# Reading side-chain swaps in a minibinder for a DUF1349 protein

The target, a DUF1349 domain-containing protein from Hexamita inflata: MQNYSFINEPKSYDVTSTSVTIQTEPKTDYFNKTYFNMEMSNAPAYVTTVKNDFTYTVRTQQRFSTPYDQAQLFMFVDNNNWVKAGLEGGPEFQQIGAVVTQFGYSDWSTFDYDPKCDSVTIRAHRKGNDFKIEFKTEQMKEWIALRIFHMHNATEEIKIGVMACSPFAGSFEAKFDQFKLEELQWK

The starting design, a 93-residue minibinder: MTPEERERRERKRILEDIKFLSMGGEWLLDNQVDEDIVGRQLAEIADGLLAKAEAVDRSDLSPETKRRLHALIGEVADELERKAQERRERREQ

Folding the sequences together gives this model.
Amino acid sequence: MQNYSFINEPKSYDVTSTSVTIQTEPKTDYFNKTYFNMEMSNAPAYVTTVKNDFTYTVRTQQRFSTPYDQAQLFMFVDNNNWVKAGLEGGPEFQQIGAVVTQFGYSDWSTFDYDPKCDSVTIRAHRKGNDFKIEFKTEQMKEWIALRIFHMHNATEEIKIGVMACSPFAGSFEAKFDQFKLEELQWK
Amino acid sequence: MTPEERERRERKRILEDIKFLSMGGEWLLDNQVDEDIVGRQLAEIADGLLAKAEAVDRSDLSPETKRRLHALIGEVADELERKAQERRERREQ
Repeated sequence: MQNYSFINEPKSYDVTSTSVTIQTEPKTDYFNKTYFNMEMSNAPAYVTTVKNDFTYTVRTQQRFSTPYDQAQLFMFVDNNNWVKAGLEGGPEFQQIGAVVTQFGYSDWSTFDYDPKCDSVTIRAHRKGNDFKIEFKTEQMKEWIALRIFHMHNATEEIKIGVMACSPFAGSFEAKFDQFKLEELQWK
Repeated sequence: MTPEERERRERKRILEDIKFLSMGGEWLLDNQVDEDIVGRQLAEIADGLLAKAEAVDRSDLSPETKRRLHALIGEVADELERKAQERRERREQ
């Protein structure tokens, strides 16, 4: 993993040339203000800086242990402007979610998913300040669009990678592999 | 909607509320400096956790799911009480 670094470095992790594995920290999340007037930006993230337009792909592999455990694609401008998307949940439910945070306020969308699913591939496209996030599981033949959105404060360079967290007192191991950064494939 | 889908939705709604009560309470105790606001908002969070426990009791969820949700509510309540006590002790120094 070249030119990657941690935001909120976790106590336990393993990095290879092609993968990162993160042991999540309890009581961690990324979520800002909306509805509950609280701010969380303490989750471990492993990111690289990317300039201009791109298509970025990563696979997550995990077995969630406590509710709202997360292993997700993460895009970061600053603590008030970031995006996360992927699987979240626990042994009793799972969902595919996307949170788009702009100006310090989070916008969260979710779609219920098979609670037995333990892996998903997430793909993000950047075209200027317009973004599209897609997902695909191993049993799917085609990508499914999750969100298209505009980021008003996205800079020429942004950080992109992965984030893993456990909002409750638990912890689990999140594995990320099949990283791919390529020239824009949207359109 | 199938009975299984209804159970999943109800369980998820309860879990979501517990998540936000837990994270909100921890943020409040770590960041709010006005003790009158802390006291009022903690009382509201405690009332919210009790309401979720009552919702679990009224639900058609399985006994195993009810037990797990009650345990989670208890863990959240205990952790918030512990943090509140630590905050009070720090202020008395």

The target's site combines strands and loops. It offers aromatic and nonpolar residues, including Phe31, Phe36, Met38, Tyr68, Phe93, Trp108, Pro167 and Phe168, along with the charged Lys27, Asp29, Glu92 and Asp112. The binder meets it mainly through helix 1, with additional contacts from helix 3.

All structures here are computed models, and all binding outcomes are predictions drawn from them, not measurements. Each variant makes a swap in the binder and is compared with the baseline, the best design up to that point.

## Phe20Pro

Q: Is the Phe20Pro variant a gain or a loss for binding?

A: Seemingly neither; the prediction is a wash. In helix 1, Phe20 rests against the target's Phe31, Phe36, Met38 and Trp108, whereas proline reaches only Tyr35 and Phe36. The binder's Lys19 also loses target Pro167, while its Arg8 and Leu15 pick up target Phe93 and Glu92, respectively. These additions may offset the losses, though proline usually strains a helix. The starting design remains the baseline.

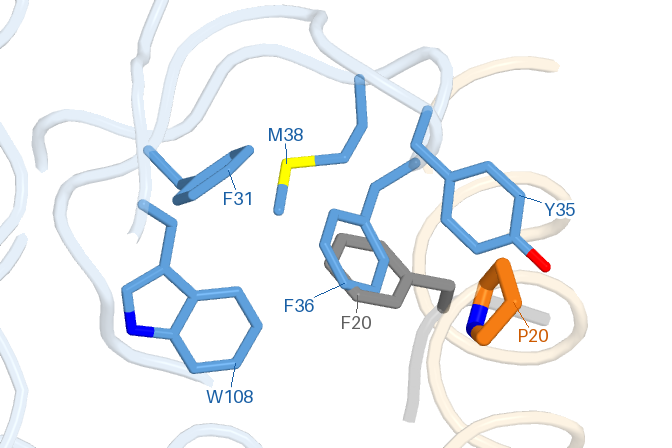
Phe20Pro is shown with the old side chain in gray, the new one in orange, and target Phe31, Tyr35, Phe36, Met38 and Trp108 in blue. In every panel, a dashed line is a polar contact in that particular model; the description keeps to bonds found in a majority of the models.

## Ile18Gln

Q: Would you expect Ile18Gln to destabilise the binder–target complex?

A: Yes, the complex is predicted to be greatly destabilised. Ile18, in helix 1, lies against the target's Phe168, and with glutamine the model finds no reliable binding arrangement. A polar amide is probably a poor substitute for hydrocarbon beside this ring. The swap is dropped.

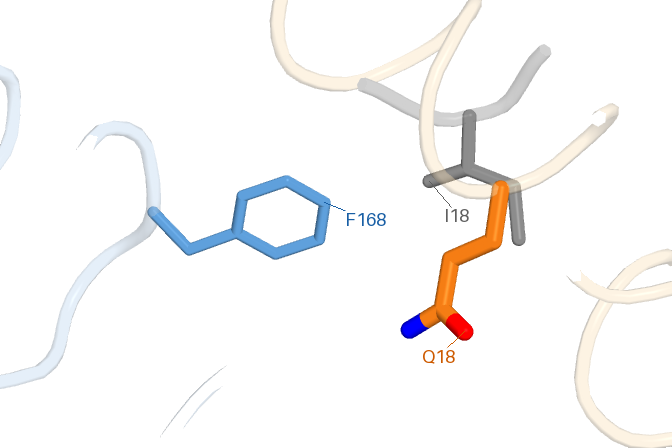
Ile18Gln is shown beside target Phe168.

## Met23Ile

Q: Evaluate Met23Ile: better binder, worse binder, or equivalent?

A: A far worse binder, by prediction. Met23 extends from helix 1 to the target's Met38, Met40 and Pro167, while the isoleucine variant cannot be placed with confidence. Both residues are nonpolar, so shape is the likely issue: isoleucine is shorter and branches next to the backbone. Methionine stays.

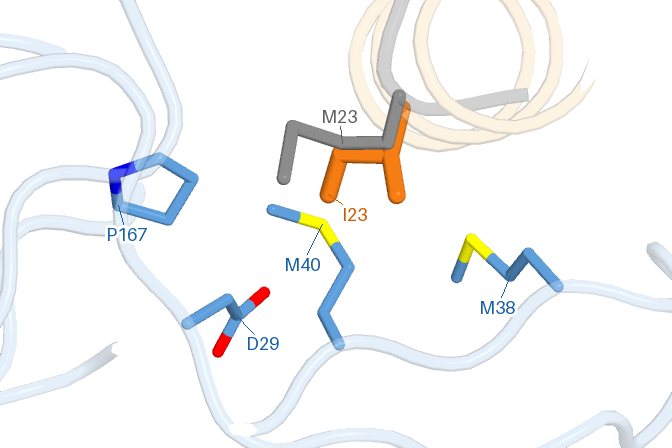
Met23Ile is shown with target Asp29, Met38, Met40 and Pro167.

## Phe20Ile

Q: Does Phe20Ile reduce the binder's affinity for the target?

A: Yes, predicted affinity decreases. No dependable model of the complex emerges to show what replaces the ring's contacts with target Phe31, Phe36, Met38 and Trp108. Isoleucine may fit this patch poorly, but losing the ring cannot be the whole explanation, since proline is tolerated in the same baseline. The swap is not kept.

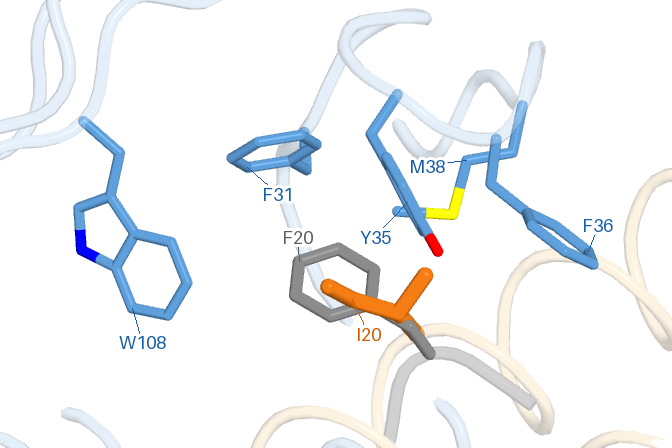
Phe20Ile is shown among target Phe31, Tyr35, Phe36, Met38 and Trp108.

## Arg68Lys

Q: In your view, is Arg68Lys a gain or a loss for binding?

A: Seemingly neither, as modelled binding is about the same. Arg68, in helix 3, forms a salt bridge with the target's Glu92. Lysine keeps both the positive charge and the bridge, which is consistent with the outcome. The baseline is unchanged.

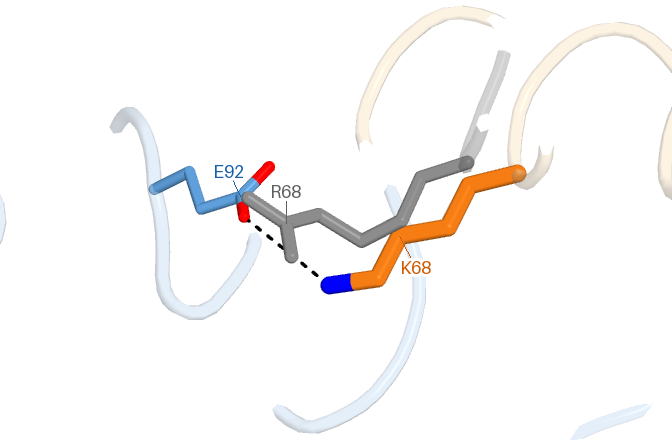
Arg68Lys is shown beside target Glu92.

## Phe20Leu

Q: Would you expect Phe20Leu to destabilise the complex?

A: Yes, it is predicted to be much less stable. Phenylalanine sits well against the target's patch around Phe31 and Trp108, but the leucine variant has no trustworthy placement. Nonpolar character alone appears insufficient here, although the contacts do not explain why leucine fares so much worse than proline. Phe20 stays.

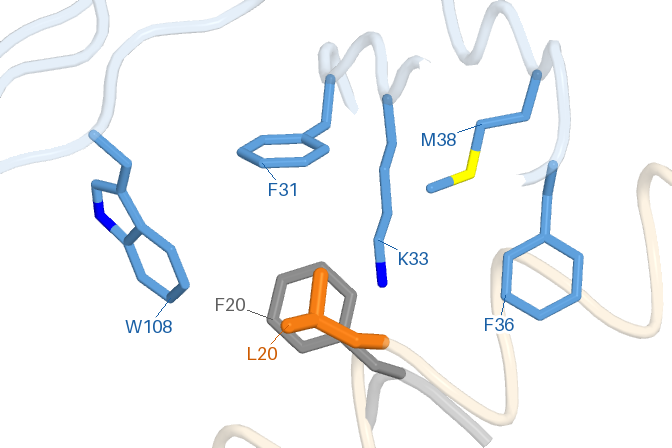
Phe20Leu is shown with target Phe31, Lys33, Phe36, Met38 and Trp108.

## Lys19Asp

Q: Evaluate Lys19Asp: better binder, worse binder, or equivalent?

A: A much worse binder is predicted. Lys19, in helix 1, makes a salt bridge with target Asp29 and lays its chain against target Tyr68, Pro167 and Phe168. With aspartate, the modelled arrangement becomes uncertain. The swap probably removes useful nonpolar surface while bringing a negative charge near Asp29, and it is discarded.

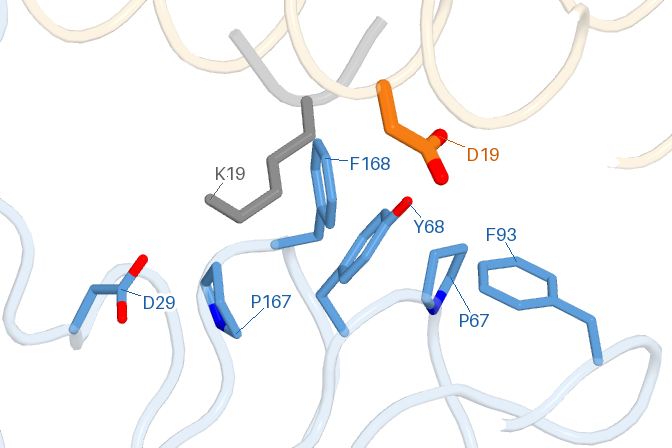
Lys19Asp is shown with target Asp29, Pro67, Tyr68, Phe93, Pro167 and Phe168.

## Arg68Met

Q: Does Arg68Met reduce affinity for the target?

A: No, predicted affinity seems steady. Methionine gives up the salt bridge to target Glu92 and makes no consistent contact of its own. Elsewhere, the binder's Phe20 gains target Tyr35 and its Ile45 gains target Phe36. The bridge looks dispensable, perhaps because the binder's Arg11 also pairs with Glu92. The baseline keeps Arg68.

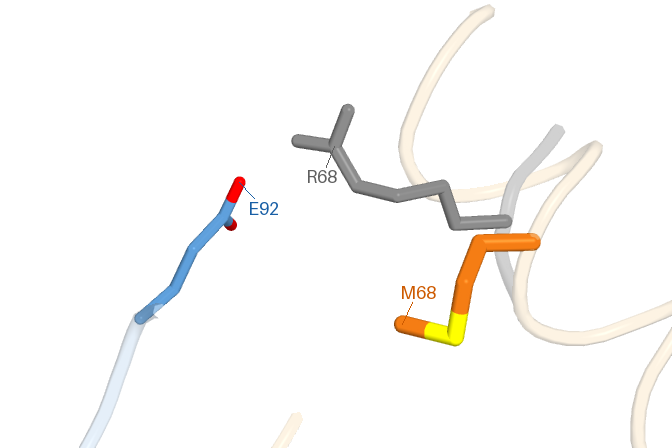
Arg68Met is shown beside target Glu92.

## Glu26Val

Q: Would you call Glu26Val a gain or a loss for binding?

A: Neither; the prediction suggests a wash. Glu26, in helix 1, leans on the target's Lys27 and forms a salt bridge with it, while valine has no lasting contact with the target. The binder's Glu79, already paired with Lys27, now rests against it too and may compensate. The swap is not carried forward.

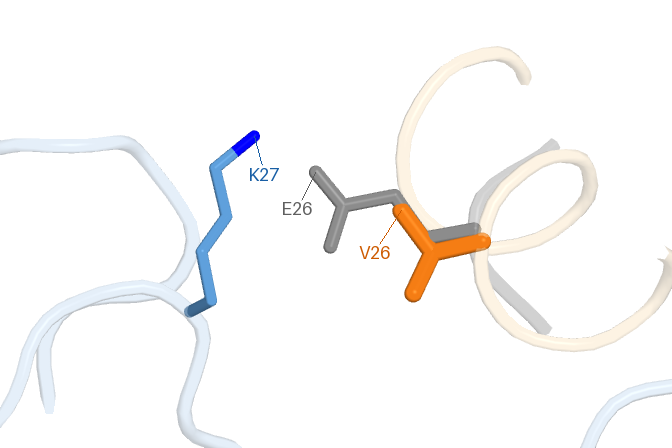
Glu26Val is shown beside target Lys27.

## Lys12Ser

Q: Would you expect Lys12Ser to destabilise the complex?

A: Yes, the prediction points to a less stable complex. From helix 1, Lys12 lies along target Phe93, hydrogen-bonds to Gln95 and forms a salt bridge with Asp112. The serine variant yields no convincing bound structure. Serine presumably lacks the reach and charge to serve these partners, so lysine stays.

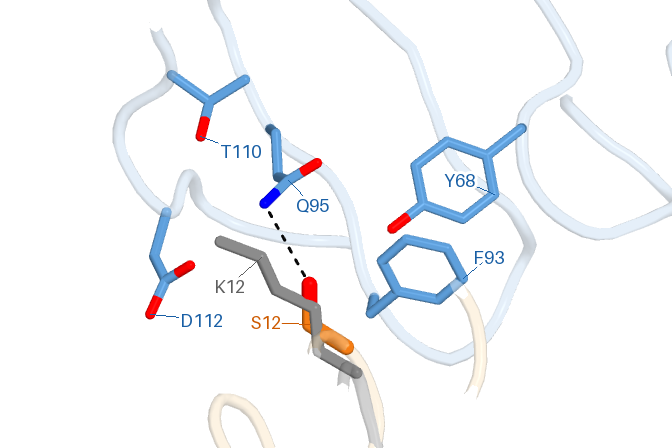
Lys12Ser is shown with target Tyr68, Phe93, Gln95, Thr110 and Asp112.

## Ile18Leu

Q: Evaluate Ile18Leu: better binder, worse binder, or equivalent?

A: A better binder, by prediction. Like isoleucine, leucine rests on target Phe168. The binder's Glu16, Phe20 and Trp27 gain contacts with target Tyr68, Tyr35 and Asn37, respectively, while its Glu79 loses the salt bridge to target Lys27. Leucine preserves the nonpolar surface that glutamine lacks and generally suits helices better than isoleucine, so it may seat helix 1 more comfortably. This variant becomes the baseline.

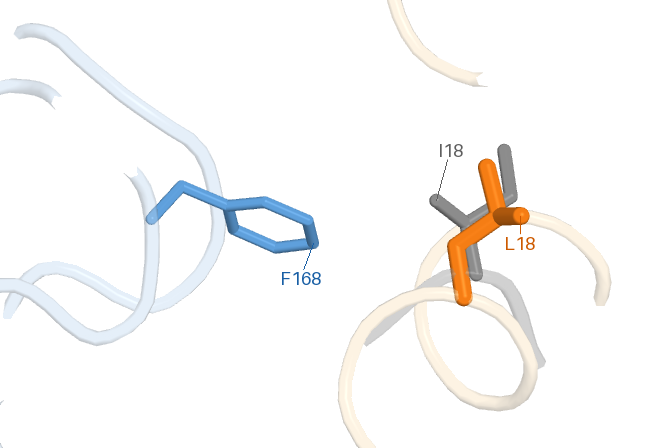
Ile18Leu is shown beside target Phe168.

## Lys19Leu

Q: Does Lys19Leu reduce affinity for the target?

A: No, predicted affinity increases. Leucine gives up the salt bridge to target Asp29, keeps Tyr68, Pro167 and Phe168, and adds Trp108. The binder's Glu16 loses its contact with target Tyr68. Together with the aspartate variant, this suggests that nonpolar surface matters more than positive charge among these rings. The baseline now carries Ile18Leu/Lys19Leu.

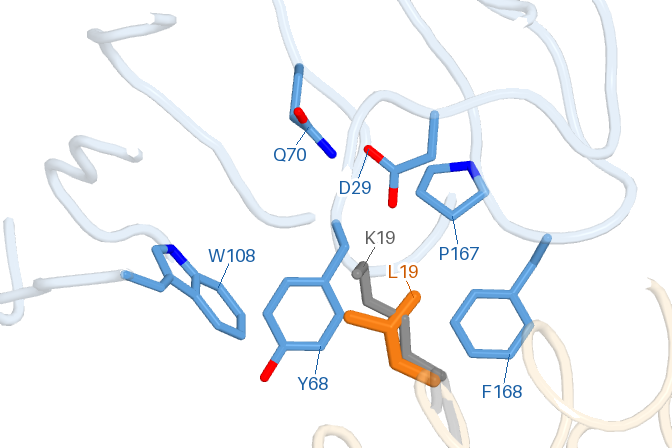
Lys19Leu is shown with target Asp29, Tyr68, Gln70, Trp108, Pro167 and Phe168.

## Ser22Trp

Q: Is Ser22Trp a gain or a loss for binding?

A: Seemingly neither, with little predicted change. Ser22, in helix 1, only grazes target Phe168. Tryptophan presses against Phe168 and target Lys27, and hydrogen-bonds to the backbone of target Pro167. The binder's Glu79 also meets Lys27, but its Arg82 comes near that like charge and its Met23 loses target Met40. The gains and costs plausibly cancel, and the baseline stands.

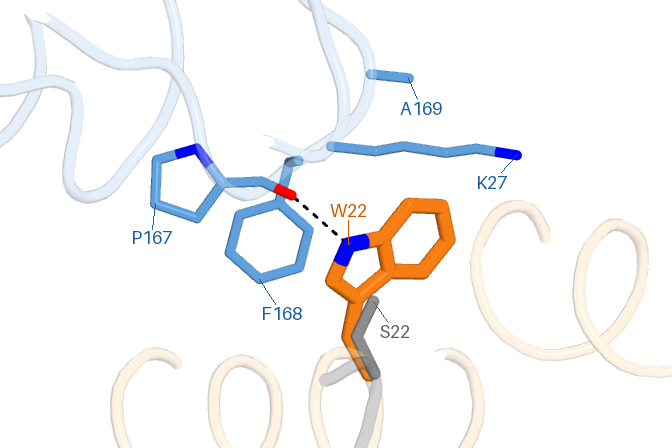
Ser22Trp is shown with target Lys27, Pro167, Phe168 and Ala169.

## Phe20Met

Q: Would you expect Phe20Met to destabilise the complex?

A: Yes, the modelled complex is likely destabilised. Methionine keeps target Tyr35 and Phe36 but misses Phe31, Met38 and Trp108. The binder's Glu16 and Leu19 also lose Trp108, and its Leu21 loses Phe36. In this baseline, the phenylalanine ring seems to help hold its neighbours against the target, and it is retained.

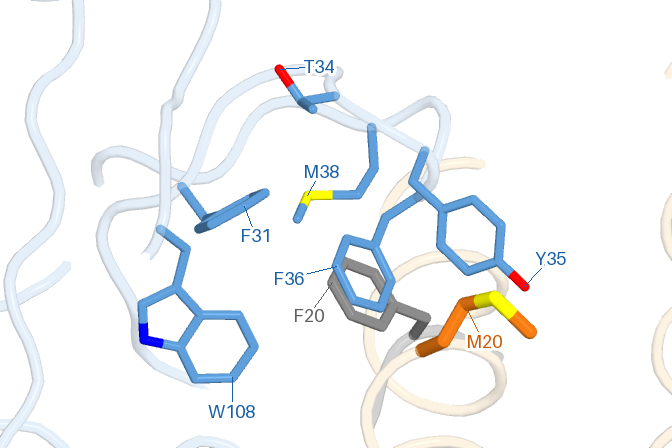
Phe20Met is shown with target Phe31, Thr34, Tyr35, Phe36, Met38 and Trp108.

## Phe20Pro with Leu18 and Leu19

Q: Evaluate Phe20Pro in this baseline: better binder, worse binder, or equivalent?

A: A worse binder is predicted. Of phenylalanine's target partners, proline keeps only Phe36. The binder's Glu16, Leu19 and Leu21 lose target Trp108, Pro167 and Phe36, respectively. New contacts from its Arg8, Leu15 and Leu19, to target Phe93, Glu92 and Phe36 in that order, apparently fall short of compensating. A swap that is neutral in one design can thus be costly in another. Phe20 stays.

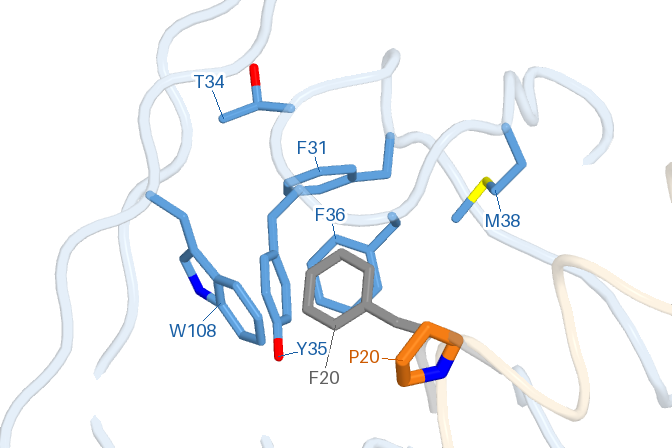
Phe20Pro is shown with target Phe31, Thr34, Tyr35, Phe36, Met38 and Trp108.

## Glu16Pro

Q: Does Glu16Pro reduce affinity for the target?

A: Yes, predicted affinity falls sharply. Glu16 lies against target Trp108, whereas proline merely brushes Trp108 and Tyr68. The binder's Lys12 loses its hydrogen bond to target Gln95 and its Leu19 loses Trp108, although its Leu72 gains target Pro67. Proline cannot donate a backbone hydrogen bond and may distort this stretch of helix 1. The swap is dropped.

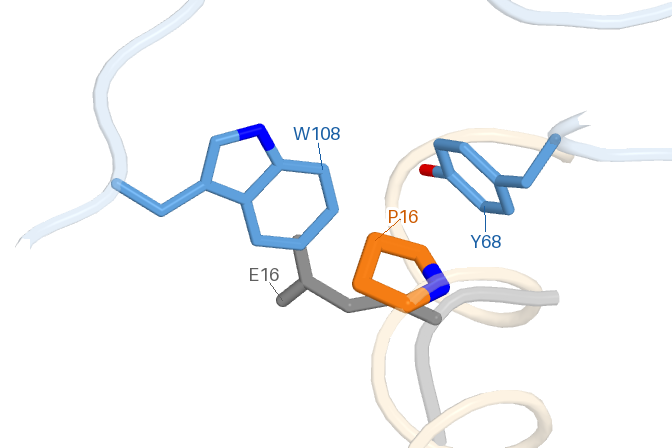
Glu16Pro is shown with target Tyr68 and Trp108.

## Gly24Ile

Q: In your view, is Gly24Ile a gain or a loss for binding?

A: Seemingly a loss, according to the prediction. Gly24, in helix 1, makes only glancing contact with target Phe36 and Met38. Isoleucine settles against Phe36, and the binder's Glu79 gains target Lys27, but its Leu21 loses Phe36 and its Glu16 loses target Trp108. The added bulk may nudge the helix out of position, so glycine stays.

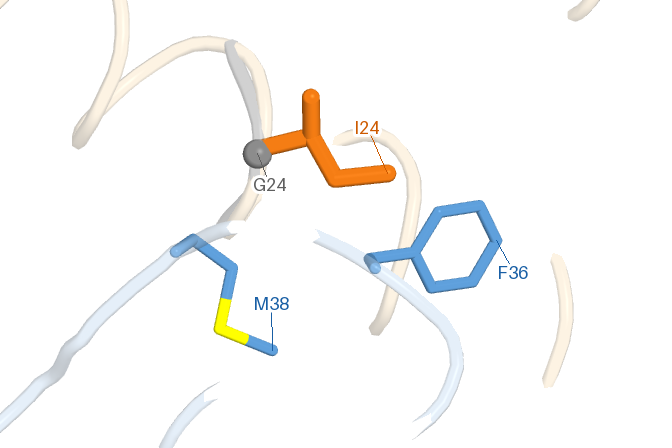
Gly24Ile is shown with target Phe36 and Met38.

## Ser22Asn

Q: Would you expect Ser22Asn to destabilise the complex?

A: No, the complex is predicted to be stabilised. Where serine only skims target Phe168, asparagine rests against it and hydrogen-bonds to both target Lys27 and the backbone of target Pro167. The binder's Glu79 also gains contact with Lys27. A compact amide can donate and accept hydrogen bonds, and it appears to suit this spot without the side effects of tryptophan. The swap joins the baseline.

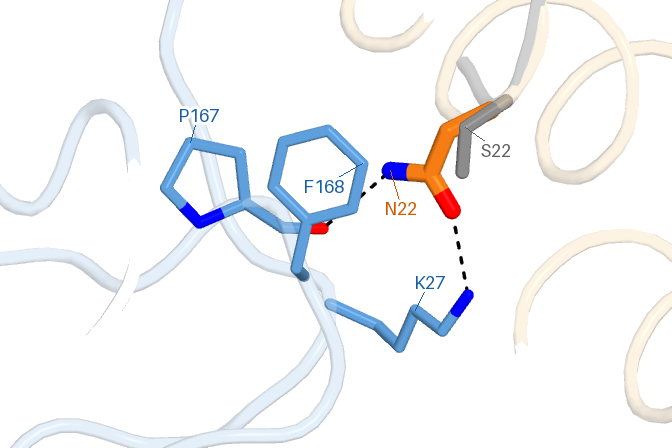
Ser22Asn is shown with target Lys27, Pro167 and Phe168.

## The resulting design

The best design overall carries Ile18Leu/Lys19Leu/Ser22Asn. It is predicted to bind far better than the starting design, and its interface is modelled with confidence.

Its sequence: MTPEERERRERKRILEDLLFLNMGGEWLLDNQVDEDIVGRQLAEIADGLLAKAEAVDRSDLSPETKRRLHALIGEVADELERKAQERRERREQ

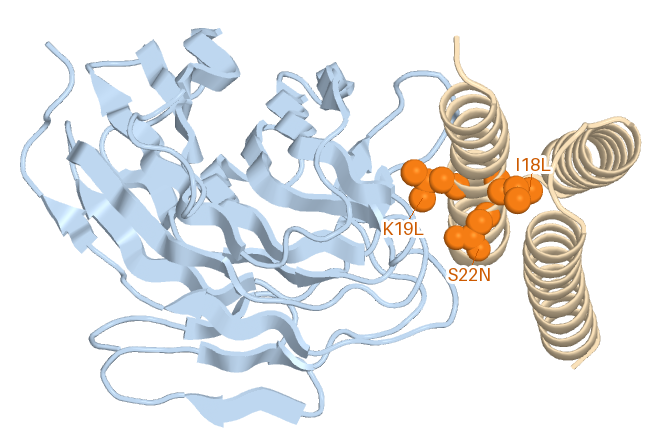
The whole final complex is shown with the target in pale blue, the binder in pale orange, and the side chains that differ from the start as orange spheres.

## What this target wants from a binder

The predictions favor a well-fitted nonpolar face on helix 1. They favor leucine at binder position 18 against target Phe168, and leucine at 19 among target Tyr68, Trp108, Pro167 and Phe168. No tested replacement improves on phenylalanine at 20, which spans the target's patch from Phe31 and Phe36 to Trp108. At 23, slender methionine is preferred to isoleucine beside target Met38, Met40 and Pro167.

Among polar residues, the predictions favor a long, positive lysine at binder position 12 for target Gln95 and Asp112, and asparagine at 22 for target Lys27 and the Pro167 backbone. The salt bridges from binder positions 26 and 68 each appear dispensable, and the one from 19 is worth trading for nonpolar contact.

The predictions argue against serine at binder position 12, proline at 16, glutamine at 18, aspartate at 19, aliphatic substitutes at 20, and isoleucine at 23 or 24. Extra bulk, as at 22 and 24, brings no predicted benefit when neighbouring contacts are lost along the way.